User: An isoleucine on a target loop lies against side chains from both CDR1 and CDR3 of this nanobody. The target is the molybdopterin synthase sulfur carrier subunit from Planctomycetota.

Target sequence: MTTSTDELRIELVLHAVLRELAGNQVITLRLPAGTTAATAMAALVERHPALAPHAGTVAFARADAIIRPDATLREGDRIEVLPPVSGG

Starting nanobody: QVQLQESGGGLVQAGGSLRLSCVASGRISSDNLWVWFRQAPGKERKFVAAIYLGETFYAESVKGRFTISRDNAKNTVHLQMNSLKPEDTAVYYCHSVNLKVWDQYWGKGTQVTVSS

Structure prediction before any mutation:
């Protein structure tokens, strides 16, 4: 199976409260080429609005590093989404 | 330049325990995110555990067996690994990142080998 030339397949692995609120640990999204970690998180929140309070504070881990919110994602990226606080 | 140094790796039988340490050579902010990654032979590096502001996070494959902790006074992070299995065999890497100013540091890794 090939993706469209303009879409990426991205897996988001949700931790802690994010997993509980979304009801799944792993969410797969198809997103436009040029999508960043932050844009992928925004798309996730559209699907799972309960995540909205946490969306601005998460950290993103890719296989090789913690990545910036503005890092461009690649086809097949698997991103661990870590909420940094559980009550402050 | 801050450097991270892992220690505590080695050879251990399945069911055994090891405690990894990661020591920073200089100051690391109290609000840094600390992460352990591991890389098994022939596989991609994978997330293991993280600690940020006292909150801990674990890959499902290690949850309940591994505990990450931070010694605030010593710029040190630990990974207590219990009930070790052969699939835990990997090089374990320590990583620290500040999410505000984006300073990042990596250790060179420590080998953990779990024999059956």
């Amino acid at each position: 199976m090939t993706t469209s030339t303009d879409e990426l397949r991205i897996e988001l692995v949700l931790h802690a409260v994010l997993r509980e609120l979304a009801g799944n640990q792993v969410i797969t999204l198809r997103l436009p080429a040029g999508t960043t970690a932050a844009t992928a998180m925004a798309a996730l929140v559209e699907r799972h609005p309960a995540l909205a309070p946490h969306a601005g504070t998460v950290a993103f881990a890719r296989a090789d590093a913690i990545i910036r919110p503005d890092a461009t994602l690649r086809e097949g990226d698997r991103i661990e989404v870590l909420p940094p606080v559980s009550g402050g | 330049q801050v450097q991270l140094q892992e220690s505590g790796g080695g050879l251990v039988q399945a069911g055994g325990s090891l405690r990894l340490s990661c020591v920073a050579s200089g100051r690391i902010s109290s609000d840094n995110l600390w992460v352990w990654f591991r890389q098994a032979p022939g596989k991609e590096r994978k997330f293991v555990a993280a600690i940020y502001l006292g909150e801990t996070f674990y890959a499902e494959s290690v949850k309940g067996r591994f505990t990450i902790s931070r010694d605030n006074a010593k710029n040190t992070v630990h990974l207590q690994m219990n009930s070790l299995k052969p699939e835990d065999t990997a090089v374990y890497y320590c990583h620290s990142v500040n999410l505000k100013v984006w300073d990042q540091y990596w250790g060179k890794g420590t080998q953990v080998t779990v024999s059956s």

What surrounds that isoleucine?

Model: It is I66, and the binder's L33, V35, V97 and W102 gather around it, while CDR2 lies along the target's L82 to V85. Numbering runs sequentially along each chain, with no antibody scheme. Every structure and effect here comes from comparing computer predictions, so none is measured.

User: What does the replacement L99A do in CDR3?

Model: Predicted affinity is essentially unchanged. The leucine rests on the target's A59, and alanine loses that contact, while the binder's E60 gains a hydrogen bond to target Q25. The starting design remains the current lead.

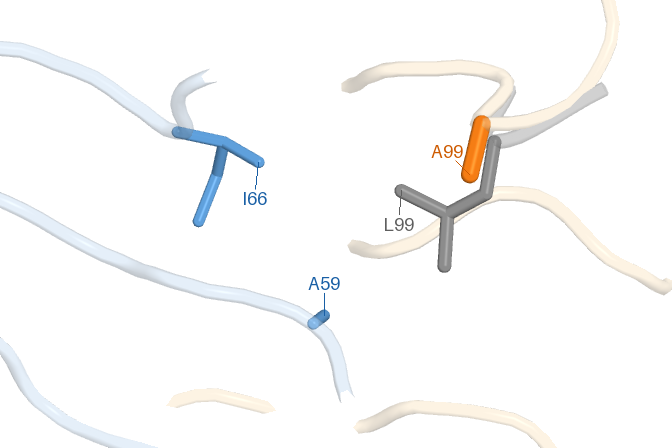
L99A near target A59 and I66, with the old side chain gray, the new one orange and the target's residues blue. Dashes in these pictures mark polar contacts in a single prediction; the text goes by what most predictions agree on, which may be fewer bonds.

User: And Y58K in CDR2 together with L99I?

Model: The modelled interface holds level, so neither is kept. Lysine only grazes target H15, as tyrosine does, and isoleucine takes over leucine's contact with target A59.

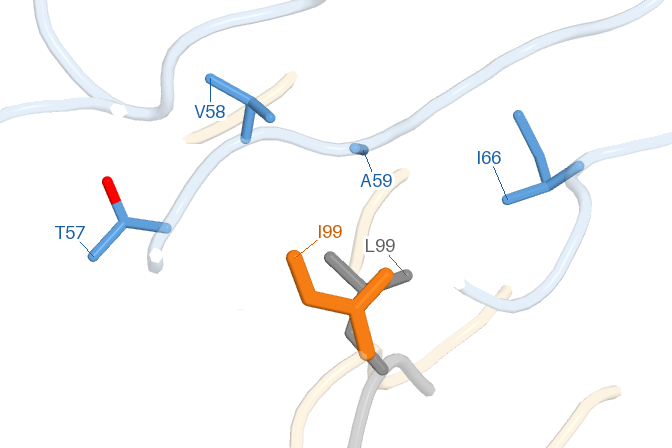
L99I beside target T57, V58, A59 and I66.

User: What about L53I in CDR2 with V97A in CDR3?

Model: This pair is predicted to bind more tightly and becomes the current lead. Residue 53 trades packing on target V85 for a light touch on P84. The smaller A97 still meets target I66, and the binder's H95 now lies against target A65. Less bulk may let CDR3 settle closer, but this step cannot separate the two replacements.

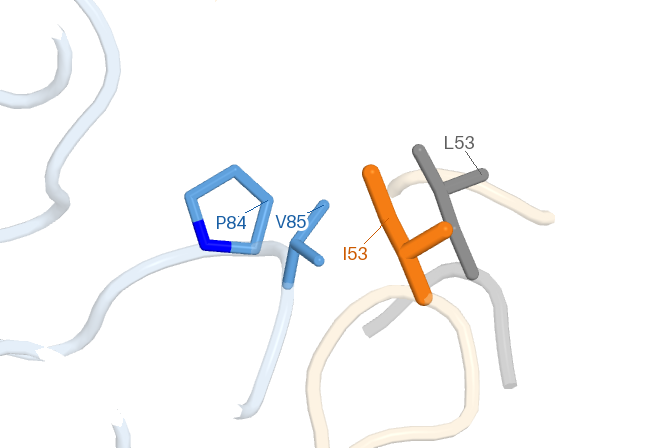
L53I next to target P84 and V85.

User: How does L33M fare in CDR1?

Model: It is predicted to boost binding, and it is carried forward. Leucine contacts the target's I66 and L82, and methionine keeps both while reaching A59. Its longer, flexible chain probably fits this nonpolar patch better, even though the binder's E55 loses contact with target S86.

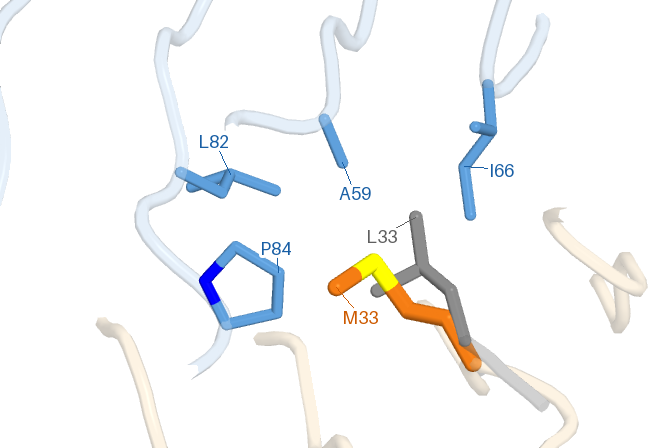
L33M among target A59, I66, L82 and P84.

User: Suppose A50G in CDR2 comes with Q104F in CDR3.

Model: The modelled interface deteriorates sharply, and both are dropped. Beforehand, A50 brushes target L82, and Q104 brushes target A65 and I66. The variant cannot be placed reliably on the target, so contacts do not reveal which replacement is responsible.

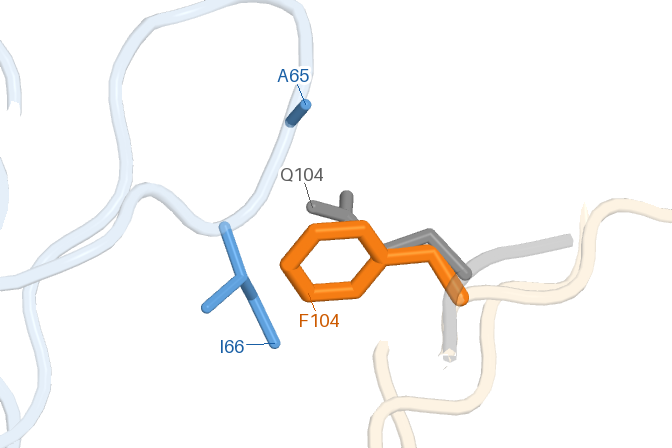
Q104F by target A65 and I66.

User: What happens with E55A in CDR2?

Model: Predicted affinity stays about the same. Glutamate has no persistent contact in the current lead, and alanine settles against target V85 without evident benefit. E55 stays in place.

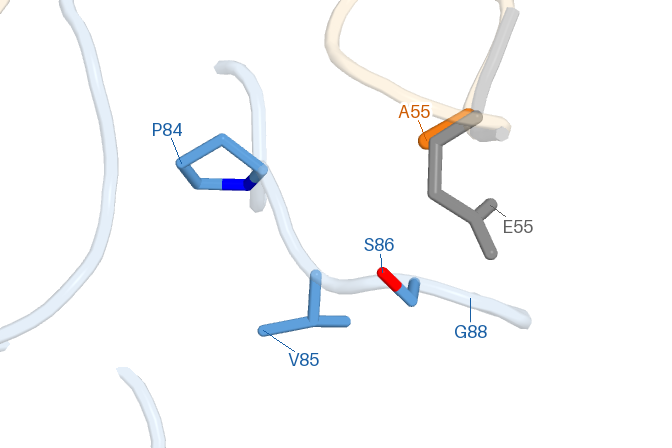
E55A near target P84, V85, S86 and G88.

User: And M33E combined with Y52R in CDR2?

Model: That variant is predicted to bind far more weakly and is set aside. Glutamate retains target I66 but loses A59 and L82. Arginine gives up tyrosine's packing on target P84, reaches A59 and hydrogen-bonds to the backbone of L82 and P83. Placing charges against a nonpolar surface may cost more than those bonds return, though either replacement could be the cause.

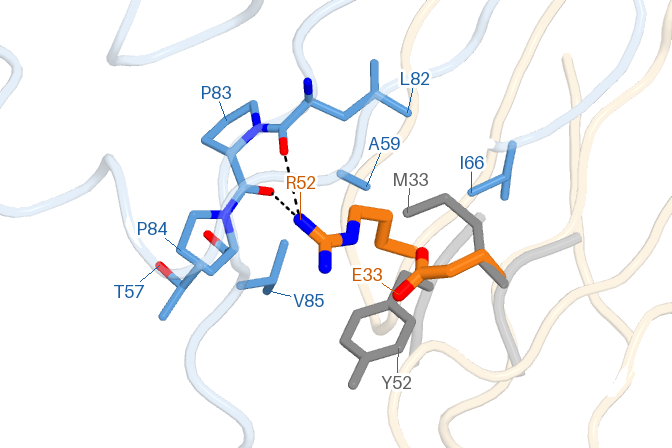
Y52R and M33E with target T57, A59, I66, L82, P83, P84 and V85.

User: What does V35T do in CDR1?

Model: Predicted affinity decreases steeply, so valine stays. Threonine has nearly the same shape, but swaps a methyl for a hydroxyl and hardly reaches target I66, where valine packs. The binder's H95 loses its contact with target A65 and its hydrogen bond to the I66 backbone, and F37 leaves target D64. Q104 picks up a bond to that backbone, apparently too little to offset a polar group in a greasy spot.

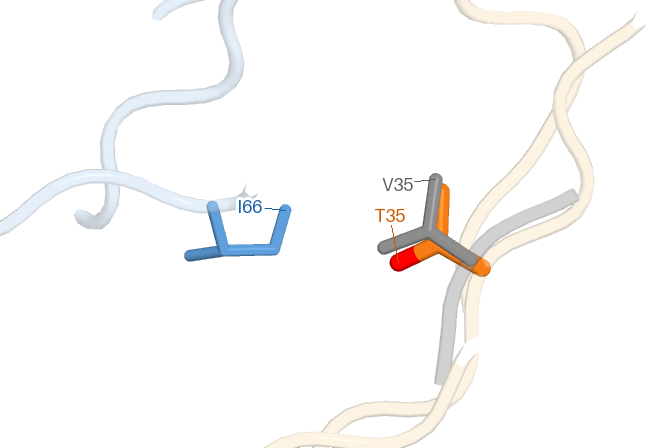
V35T beside target I66.

User: How about A97Y?

Model: It is predicted to diminish binding severely and is not kept. Alanine sits directly against target I66, and with tyrosine no dependable arrangement of the complex emerges. Since valine and alanine both fit here, the likely explanation is that the ring has no room.

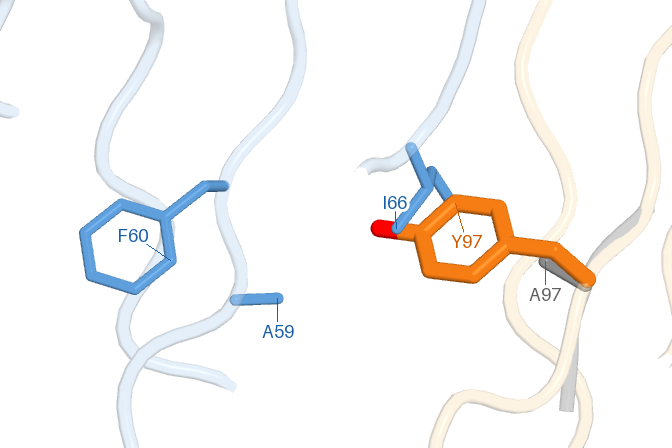
A97Y, overlaid on the earlier design's pose, with target A59, F60 and I66.

User: And Q104R?

Model: Predicted affinity increases, making this the current lead. Glutamine only skims the target's A65 and I66, whereas arginine hydrogen-bonds to the I66 backbone. Its long side chain ends in hydrogen-bond donors, which plausibly suit an exposed backbone carbonyl.

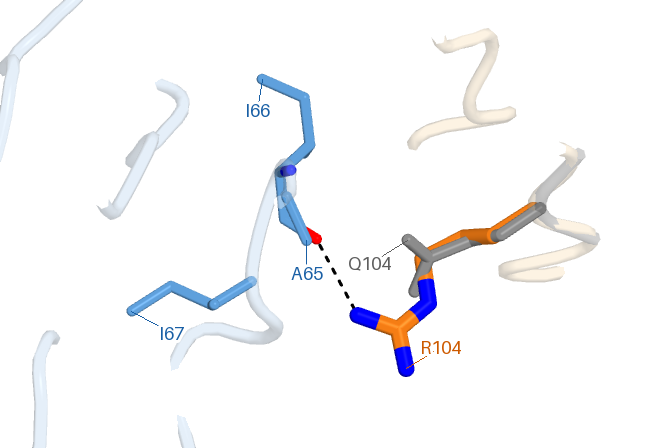
Q104R alongside target A65, I66 and I67.

User: What comes of E55K with A97M?

Model: The pair is predicted to bind much more weakly, and the current lead stands. In that lead, E55 lies on target V85 and S86 and hydrogen-bonds to S86, while A97 meets target I66. The variant has no trustworthy pose. Crowding at 97 would echo the tyrosine result, but the charge reversal at 55 may also matter.

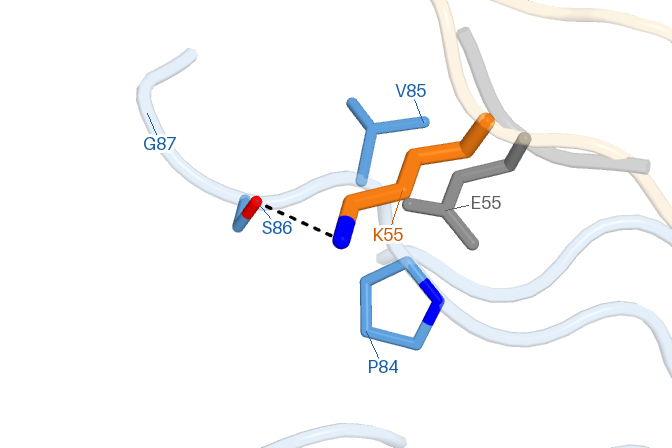
E55K near target P84, V85, S86 and G87.

User: Take S30D in CDR1 along with Y52H, G54T and E55A in CDR2.

Model: The modelled interface improves, and all four are carried forward. Histidine keeps tyrosine's contact with target P84, adds V85 and hydrogen-bonds to the V85 backbone. T54 newly grazes target V85, and A55 gives up the S86 bond for light touches on P83 and V85. Residue 30 makes no lasting contact either way. The binder's M33 also gains target P84, and I53 gains V85. CDR2 seems to fit this loop more closely, but no single replacement can take the credit.

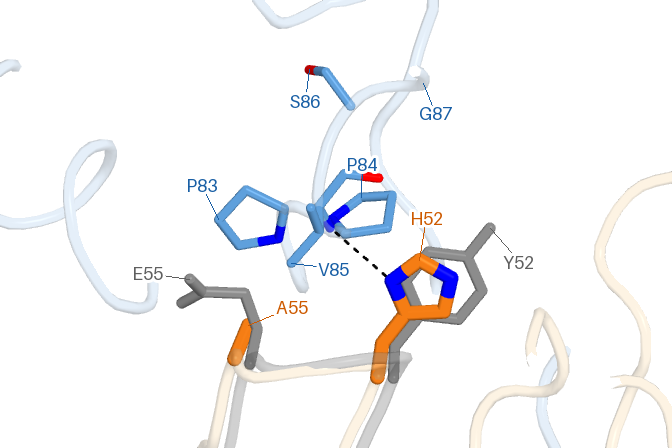
E55A and Y52H along target P83, P84, V85, S86 and G87.

User: What does R104E do?

Model: Predicted affinity decreases markedly, so arginine is retained. Glutamate cannot donate the hydrogen bond to the target's I66 backbone and scarcely touches that residue. The binder's R45 loses target D64, W106 exchanges its bond to the D64 backbone for simple packing, and M33 leaves target P84. Repulsion from the acidic D64 may contribute.

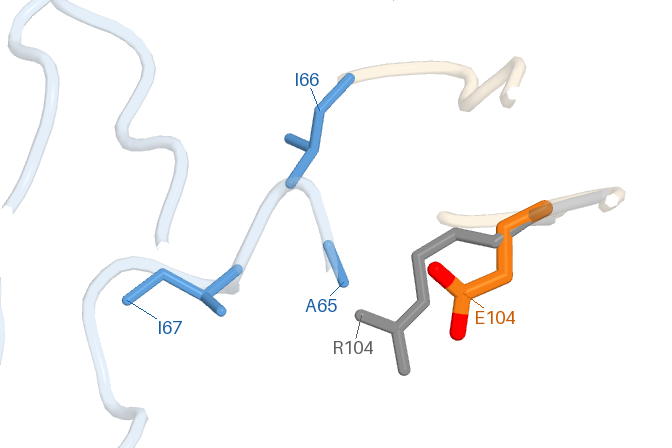
R104E by target A65, I66 and I67.

User: And M33E by itself?

Model: The modelled interface deteriorates drastically, and methionine stays. It spans the target's A59, I66, L82 and P84, while the glutamate variant finds no convincing placement. Burying a carboxylate among these nonpolar residues is probably too costly, and may explain much of the earlier result with Y52R.

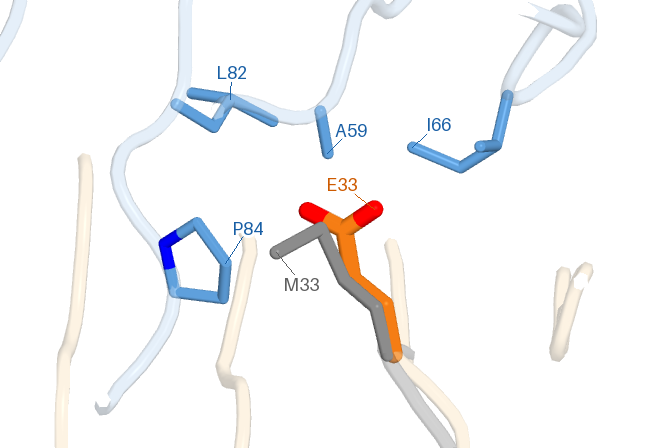
M33E, superimposed on the earlier design's pose, with target A59, I66, L82 and P84.

User: How does Y58W turn out?

Model: It is predicted to bind about equally well and is not adopted. Tryptophan, like tyrosine, just brushes target H15, although the binder's F47 now contacts H15 too. Position 58 appears too peripheral to matter much.

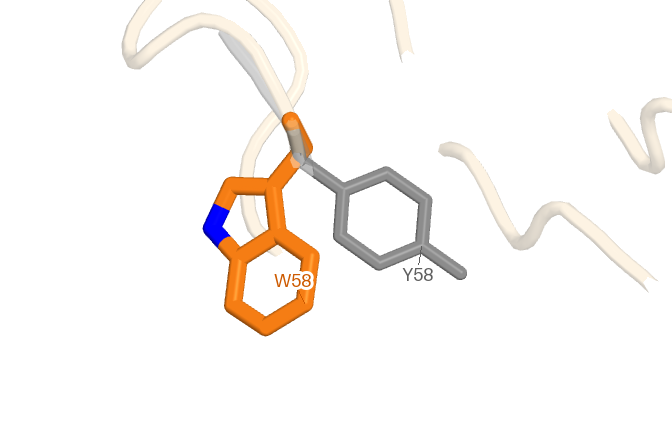
Y58W, with no target residue close enough to be drawn.

User: What about M33V?

Model: It is predicted to bind more weakly, so the current lead is unchanged. Valine reaches only target I66, abandoning A59, L82 and P84. The binder's F47 loses target L82, and H52 loses both P84 and its bond to the V85 backbone. Position 33 apparently needs length as well as nonpolar character.

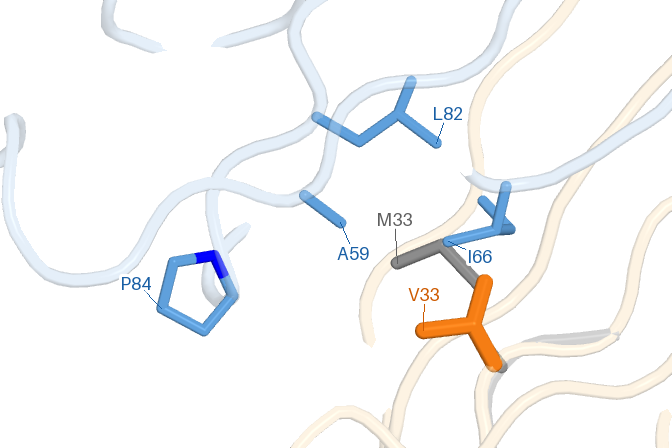
M33V facing target A59, I66, L82 and P84.

User: And A55G?

Model: This replacement is predicted to diminish binding and is left out. Alanine's light touches on target P83 and V85 vanish. The binder's M33 loses target A59 and P84, and H52 loses P84, although F47 gains H15. Glycine may make CDR2 too flexible to support its neighbors.

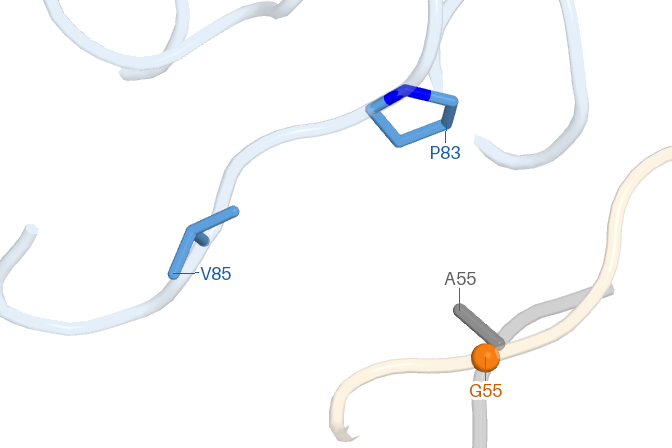
A55G next to target P83 and V85.

User: Which design comes out best, and what does this target want?

Model: The best carries S30D, L33M, Y52H, L53I, G54T, E55A, V97A and Q104R. It has a confidently modelled interface and is predicted to bind far more tightly than the starting nanobody.

Final sequence: QVQLQESGGGLVQAGGSLRLSCVASGRISDDNMWVWFRQAPGKERKFVAAIHITATFYAESVKGRFTISRDNAKNTVHLQMNSLKPEDTAVYYCHSANLKVWDRYWGKGTQVTVSS

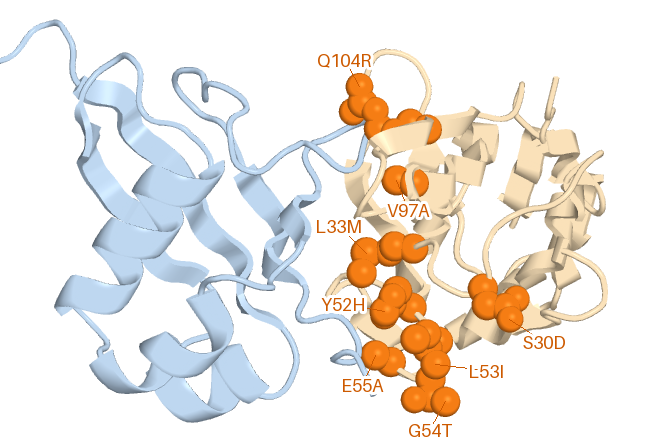
The final complex, with the target pale blue, the binder pale orange and the side chains that differ from the start as orange spheres.

The predictions favor a close, nonpolar fit around target I66: a long, flexible methionine at binder position 33, valine at 35 and a small residue at 97. The binder's W102 covers target I66 to P69, and F37, F47 and F57 extend the packing, though none of these is varied.

They also favor hydrogen bonds to the target's backbone, with H95 and R104 bonding to I66, W106 to D64 and H52 to V85. Of these, only R104 is tested alone. Binder positions 58 and 99 tolerate the replacements tried.

The choices the predictions disfavor are a charged or short side chain at binder position 33, a hydroxyl at 35, a bulky ring at 97, an acid at 104 and glycine at 55.